Interviewer: The target is a C2H2-type domain-containing protein from Weiservirinae: MTTATWTKAEAKASDREYARLVGIAQAASEAVSTAHERALTAAGASMQYLNGGYRRKGLSFDRGRTEATLDQARRIAAGEEPSPSRYADVERAAEAVARFDAAVVEYREASAAAHAWDDANYKGWRRFFLVPGGHIHESRACSSLRPTTLIAWLPELSGETEAEAVAEHGALLCTKCFPSAPVEWTVGNVDPDKCNGRPDMDRRRGRYAPCRECGYVGHITTHGNLRKHKRESA

The starting nanobody, numbered sequentially along its chain, is: EVQLVESGGGLVQPGGSLRLSCAASDYTLLIDITGWYRQAPGKGREFVAAIREFIPPQYADSVKGRFTISRDNSKNTVYLQMNSLRAEDTAVYYCAAMRPGSNSYDYWGQGTQVTVSS

Backbone model:
Amino acid sequence: MTTATWTKAEAKASDREYARLVGIAQAASEAVSTAHERALTAAGASMQYLNGGYRRKGLSFDRGRTEATLDQARRIAAGEEPSPSRYADVERAAEAVARFDAAVVEYREASAAAHAWDDANYKGWRRFFLVPGGHIHESRACSSLRPTTLIAWLPELSGETEAEAVAEHGALLCTKCFPSAPVEWTVGNVDPDKCNGRPDMDRRRGRYAPCRECGYVGHITTHGNLRKHKRESA
Amino acid sequence: EVQLVESGGGLVQPGGSLRLSCAASDYTLLIDITGWYRQAPGKGREFVAAIREFIPPQYADSVKGRFTISRDNSKNTVYLQMNSLRAEDTAVYYCAAMRPGSNSYDYWGQGTQVTVSS
Repeated sequence: MTTATWTKAEAKASDREYARLVGIAQAASEAVSTAHERALTAAGASMQYLNGGYRRKGLSFDRGRTEATLDQARRIAAGEEPSPSRYADVERAAEAVARFDAAVVEYREASAAAHAWDDANYKGWRRFFLVPGGHIHESRACSSLRPTTLIAWLPELSGETEAEAVAEHGALLCTKCFPSAPVEWTVGNVDPDKCNGRPDMDRRRGRYAPCRECGYVGHITTHGNLRKHKRESA
Repeated sequence: EVQLVESGGGLVQPGGSLRLSCAASDYTLLIDITGWYRQAPGKGREFVAAIREFIPPQYADSVKGRFTISRDNSKNTVYLQMNSLRAEDTAVYYCAAMRPGSNSYDYWGQGTQVTVSS
């Protein structure tokens, strides 16, 4: 008797849990970034304390200033180096650095938990990913996607074959990931959640307006339309 | 100073290999997305590869199967293994990073030269 090493129900349940753990790890990674900025600010090393500007490559507003590092913030918080800002509070800087360290520990634990789950449970089933306002893809590595494109997992599709996905979702499937998907079904405007509502120009603020149909607040194009959005704003 | 530092470039014959490194001075630069881009003389900057936690790496079509991006969190370093190099791979290679929660690459390295010639 020959059986698969997994069932569709097992694949979906496993990917549901993996997606949950990844979400926790991603939220923790954002908390690390927030705590990092707070530690720099509390030490007086933020761009705001370094002459009222901030620096990004290609976006700097404050010529000649060096972007502060966490190492500098740690020395300031420890009293080993004076802050560039005379208004810095060394005790609050030390507290903020400690919170950053705790955030890093939480991220590492969440990341390890997500990886450990997938290492123990993933058995090679097909996975599906949705680009909001776009198509369903088999892989994040699809050449039609930019590396920064936001994607969402669809654990409820985990373990389905290409034929099953085409039969149920054909119009939403990326034809590069699913060559058997109908081309006329893969036009990006077929997403049932996509809103084509017009901007409420009476409530316009600059280049932004709420959608008359769903309330999404978005950028108005040069032709007077809202950019692509989903019916539910939130 | 917050930095990304590329290394590992050089001169190599067609069919050869090089391994590029991108080291971050600040741990938080490599938590989310790290990418490699390249720019040949007289051309615009071109996407090569990107790595992000929990998601399979992405590659430009021109390098798939030949290049591999990887991350070593213990060394705060991202690597680009380049095999089967071709003359058209000649370029300055740049590492770029996006912090968690950001929507753009906020940090770029200064670049490392890769030259593939007979």

Designer: However plausible, the structures and binding effects here are computed, not measured.

Interviewer: What does F54Y in the binder's CDR2 do?

Designer: The modelled interface deteriorates sharply. F54 rests against the target's helical residues V22, A25, S111, A114 and H115. Tyrosine adds hydrogen bonds to target S111 and W153 but loses A114, the pose shifts, and CDR1 trades several contacts. The site seems to accommodate the extra hydroxyl poorly.

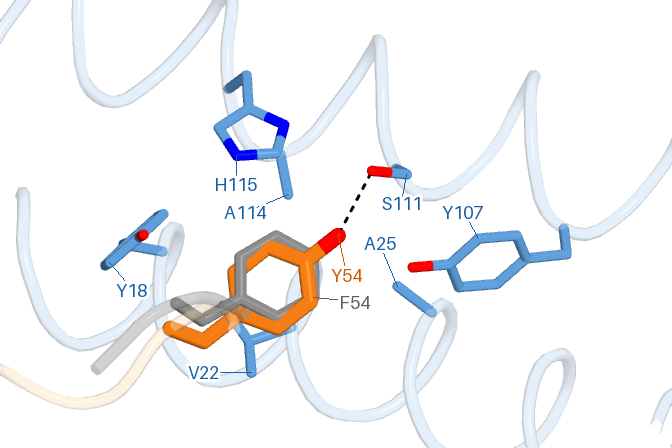
Binder F54Y near target V22, A25, S111 and H115, with the old side chain gray, the new one orange and target residues blue. These views use one predicted model apiece and draw its polar contacts as dashes; only those that persist from model to model count as bonds in the text.

Interviewer: And S102A, in CDR3?

Designer: The modelled interface is essentially unchanged. Neither serine nor alanine keeps a steady hold on the target, and losing the packing between binder Y107 and target E67 has no apparent cost. The starting design remains the incumbent.

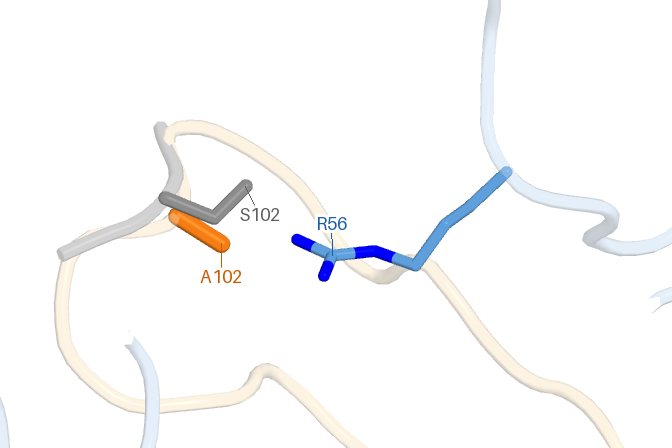
Binder S102A, shown with target R56.

Interviewer: What about Y27P, in CDR1?

Designer: Again the modelled interface holds level, and the substitution is not kept. Proline gives up the tyrosine's contact with target V104, and binder Y107 leaves target E67, while binder T28 gains target V32. The lost contacts may be dispensable, or offset by the gain.

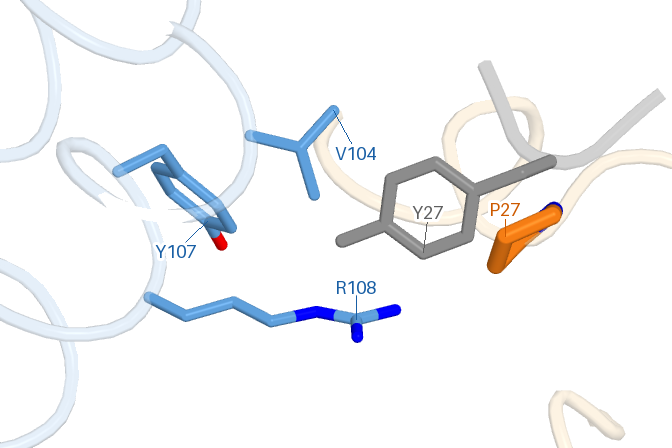
Binder Y27P beside target V104, Y107 and R108.

Interviewer: How does the mutant with F54M and CDR3's Y107N fare?

Designer: Its modelled interface deteriorates severely. It removes both the ring lying against the target helices and the tyrosine hydrogen-bonded to target E67. No reliable binding arrangement emerges, so there are no new contacts to read, and neither substitution can be blamed alone.

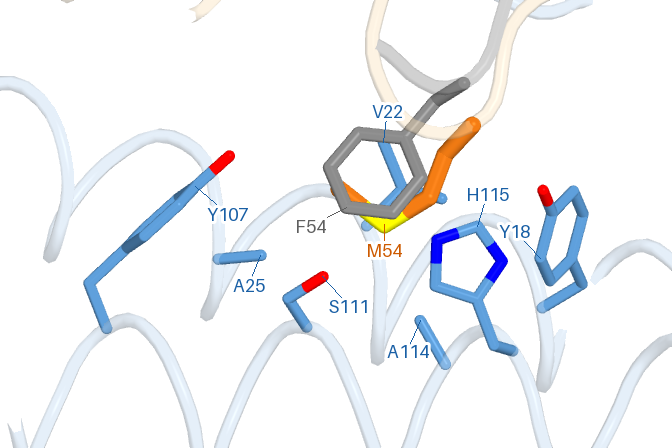
Binder F54M among target V22, A25, A114 and H115.

Interviewer: Suppose F54M comes with S102G instead?

Designer: There is another large deterioration of the modelled interface, and the nanobody cannot be placed with confidence. Binder S102 has no stable contact to lose, which points toward the missing ring at 54, although glycine could also loosen CDR3.

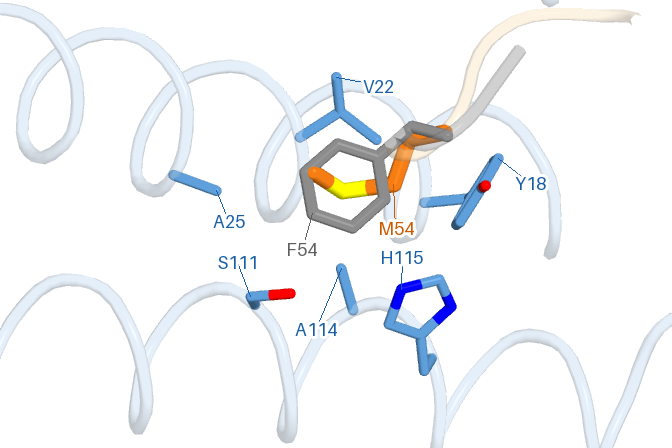
Binder F54M with target Y18, V22, S111 and H115.

Interviewer: What happens with F54W plus R99I in CDR3?

Designer: The modelled interface deteriorates greatly, leaving no trustworthy pose. Tryptophan is still aromatic, but may be too bulky for the space phenylalanine fills. Binder R99 has no lasting target contact in the incumbent, though an indirect effect of replacing it remains possible.

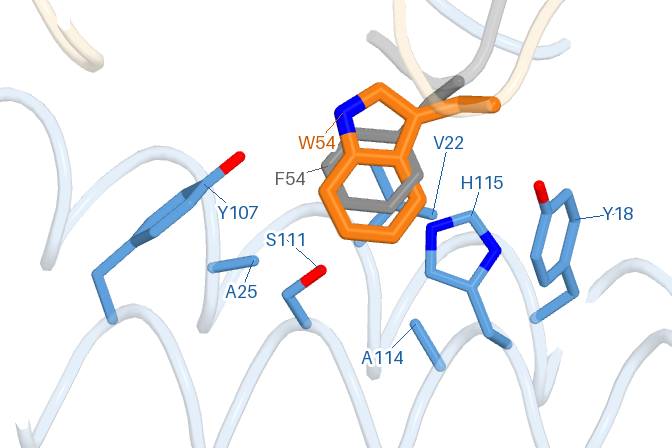
Binder F54W beside target V22, A25, S111 and A114.

Interviewer: And F54V together with S102Q?

Designer: This mutant's modelled interface also deteriorates steeply, and its placement is uncertain. Short, branched valine probably cannot span the patch from target V22 to H115 as phenylalanine does. The glutamine's share cannot be separated out.

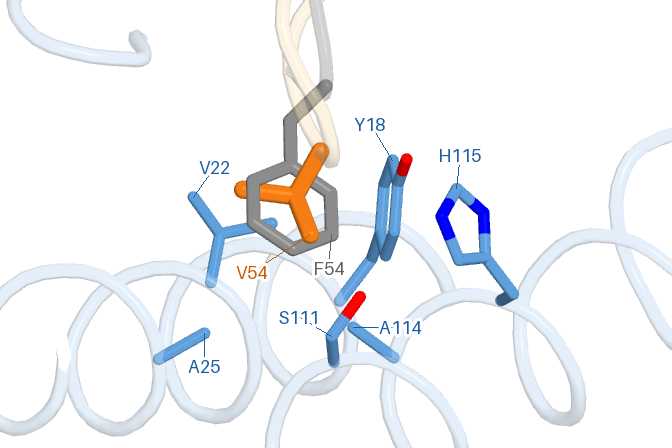
Binder F54V near target V22, A25 and H115.

Interviewer: What does P100K do in CDR3?

Designer: It improves the modelled interface, and this mutant becomes the incumbent. Proline lies against target S29 and S33, with a backbone hydrogen bond to S33; lysine instead hydrogen-bonds to S29. The pose shifts too: binder L29 meets target V104 and Y107, and binder L30 meets target H36, displacing contacts made by binder D26, Y27 and T28. The benefit may come from the long polar side chain, the new hydrophobic packing, or both.

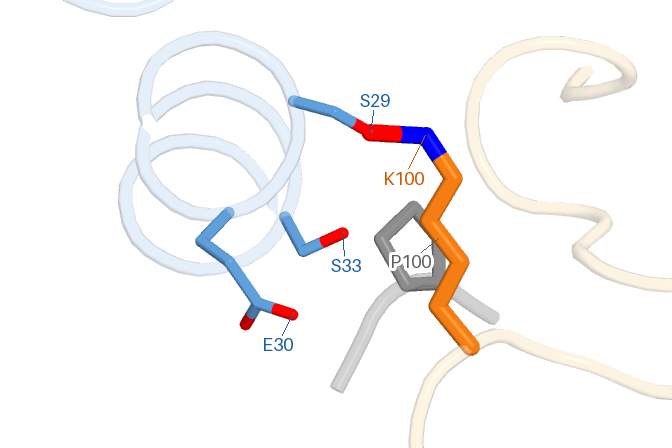
Binder P100K alongside target S29, E30 and S33.

Interviewer: With K100 in place, what about D26R in CDR1 and E53F in CDR2?

Designer: The modelled interface deteriorates drastically, with no dependable pose. Binder D26 no longer has a steady partner, whereas E53 hydrogen-bonds to target Y107, S111 and H115. A phenylalanine side chain cannot make those bonds, so it is the likelier cause, though it is not tested alone.

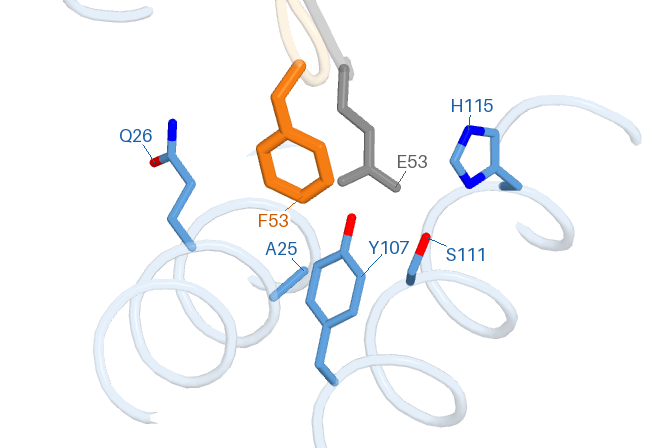
Binder E53F near target Y107, S111 and H115.

Interviewer: How about F54L with Y59L, both in CDR2?

Designer: The pair makes the modelled interface deteriorate heavily. L54 retains target V22, A114 and H115 but misses A25 and S111. Position 59 goes from grazing target A141 and S143 to grazing only A141, and binder L29 loses target Y107. Leucine plausibly underfills the phenylalanine's site, but Y59L may contribute.

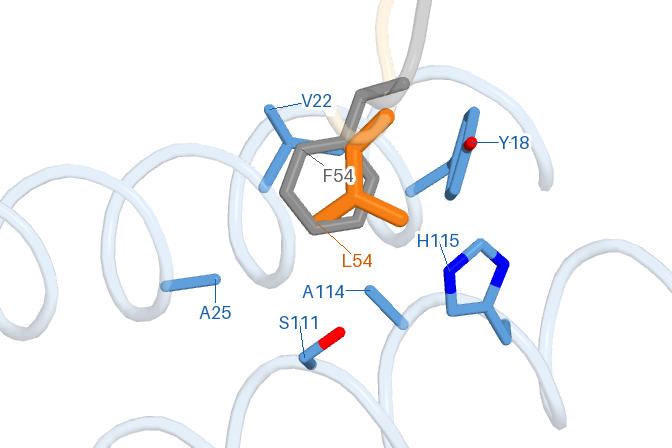
Binder F54L among target V22, A25, S111, A114 and H115.

Interviewer: And E53D on its own?

Designer: The modelled interface deteriorates. Aspartate keeps the charge and the hydrogen bonds to target Y107 and H115, but loses the one to S111. Renewed packing of binder Y107 against target E67 does not compensate. Since aspartate is one carbon shorter, reach appears to matter here.

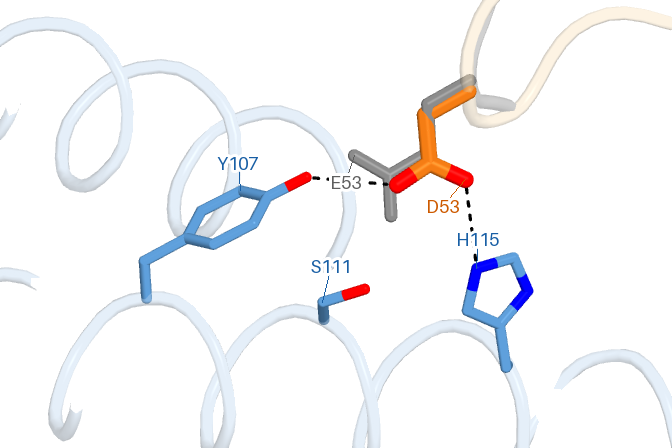
Binder E53D with target Y107, S111 and H115.

Interviewer: What comes of combining Y27S and F54M?

Designer: A major deterioration of the modelled interface. In the incumbent, binder Y27 lies against target L70 and hydrogen-bonds to its backbone. Serine is probably too short for that, and methionine lacks F54's flat ring, but without a credible pose the contacts cannot settle the cause.

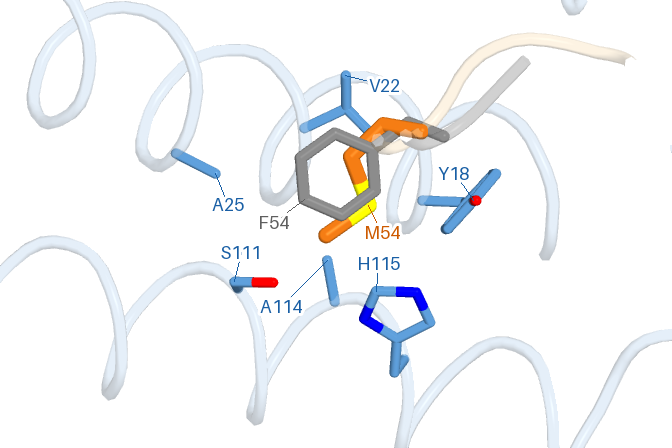
Binder F54M next to target V22, A25, S111 and A114.

Interviewer: What about S104R, in CDR3?

Designer: It leaves the modelled interface about where it is, so the incumbent stays. Neither residue engages the target steadily. Hydrogen bonds from binder Q58 to the backbone of target C142 and from binder D61 to target S143 disappear without an evident penalty.

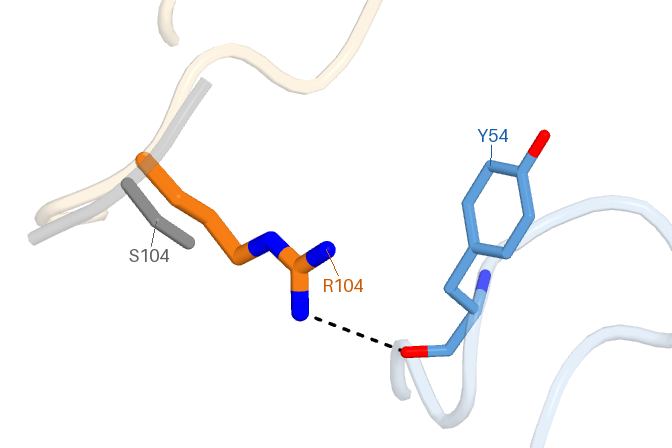
Binder S104R, shown with the target's own Y54.

Interviewer: And L29V in CDR1 with Q58N in CDR2?

Designer: The modelled interface improves, and both substitutions are kept. Binder V29 preserves the leucine's contacts with target V104 and Y107. N58 still touches target P147 and bonds to the backbone of L145, but exchanges A141 and C142 for packing and a hydrogen bond with R140.

As the pose shifts, binder Y27 gains target D71 and binder L30 gains target F100, while binder D106 loses target R56 and binder Y107 loses its bond to target E67. The shorter amide may suit this target loop better, but neither substitution can take the credit alone.

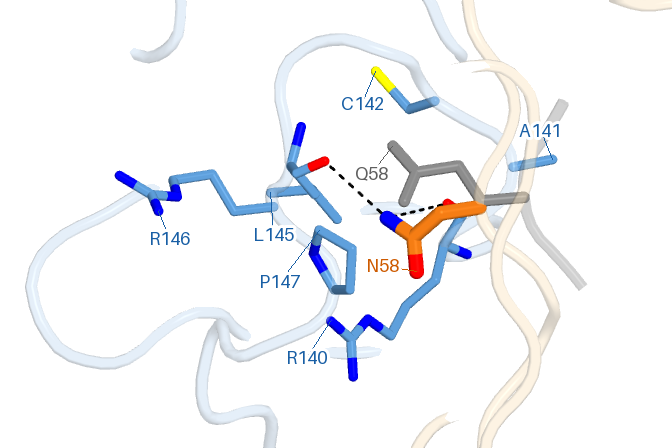
Binder Q58N beside target R140, L145 and P147.

Interviewer: Which design is best overall?

Designer: The one carrying L29V, Q58N and P100K, whose modelled interface improves on the start and is predicted with confidence: EVQLVESGGGLVQPGGSLRLSCAASDYTVLIDITGWYRQAPGKGREFVAAIREFIPPNYADSVKGRFTISRDNSKNTVYLQMNSLRAEDTAVYYCAAMRKGSNSYDYWGQGTQVTVSS

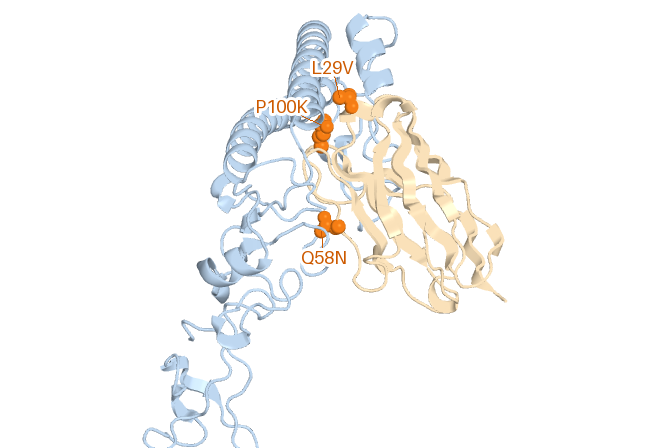
The final complex, with the target pale blue, the binder pale orange and the side chains that differ from the start as orange spheres.

Interviewer: So what does this target want from a binder?

Designer: The predictions favor phenylalanine at binder position 54, against target V22, A25, A114 and H115, and glutamate at 53, long enough to bond with target Y107, S111 and H115. They also favor lysine at 100 near target S29. In the best model, hydrophobic binder residues 29 and 30 cover helical surface, while asparagine at 58 bonds to the target loop at R140 and L145.

They argue against shortening E53, and probably against making it hydrophobic. Replacing F54 is best avoided too: every mutant that does so fares far worse, although only tyrosine is tested alone. The substitutions tried at binder positions 102 and 104, which lack steady target contacts, offer no predicted gain.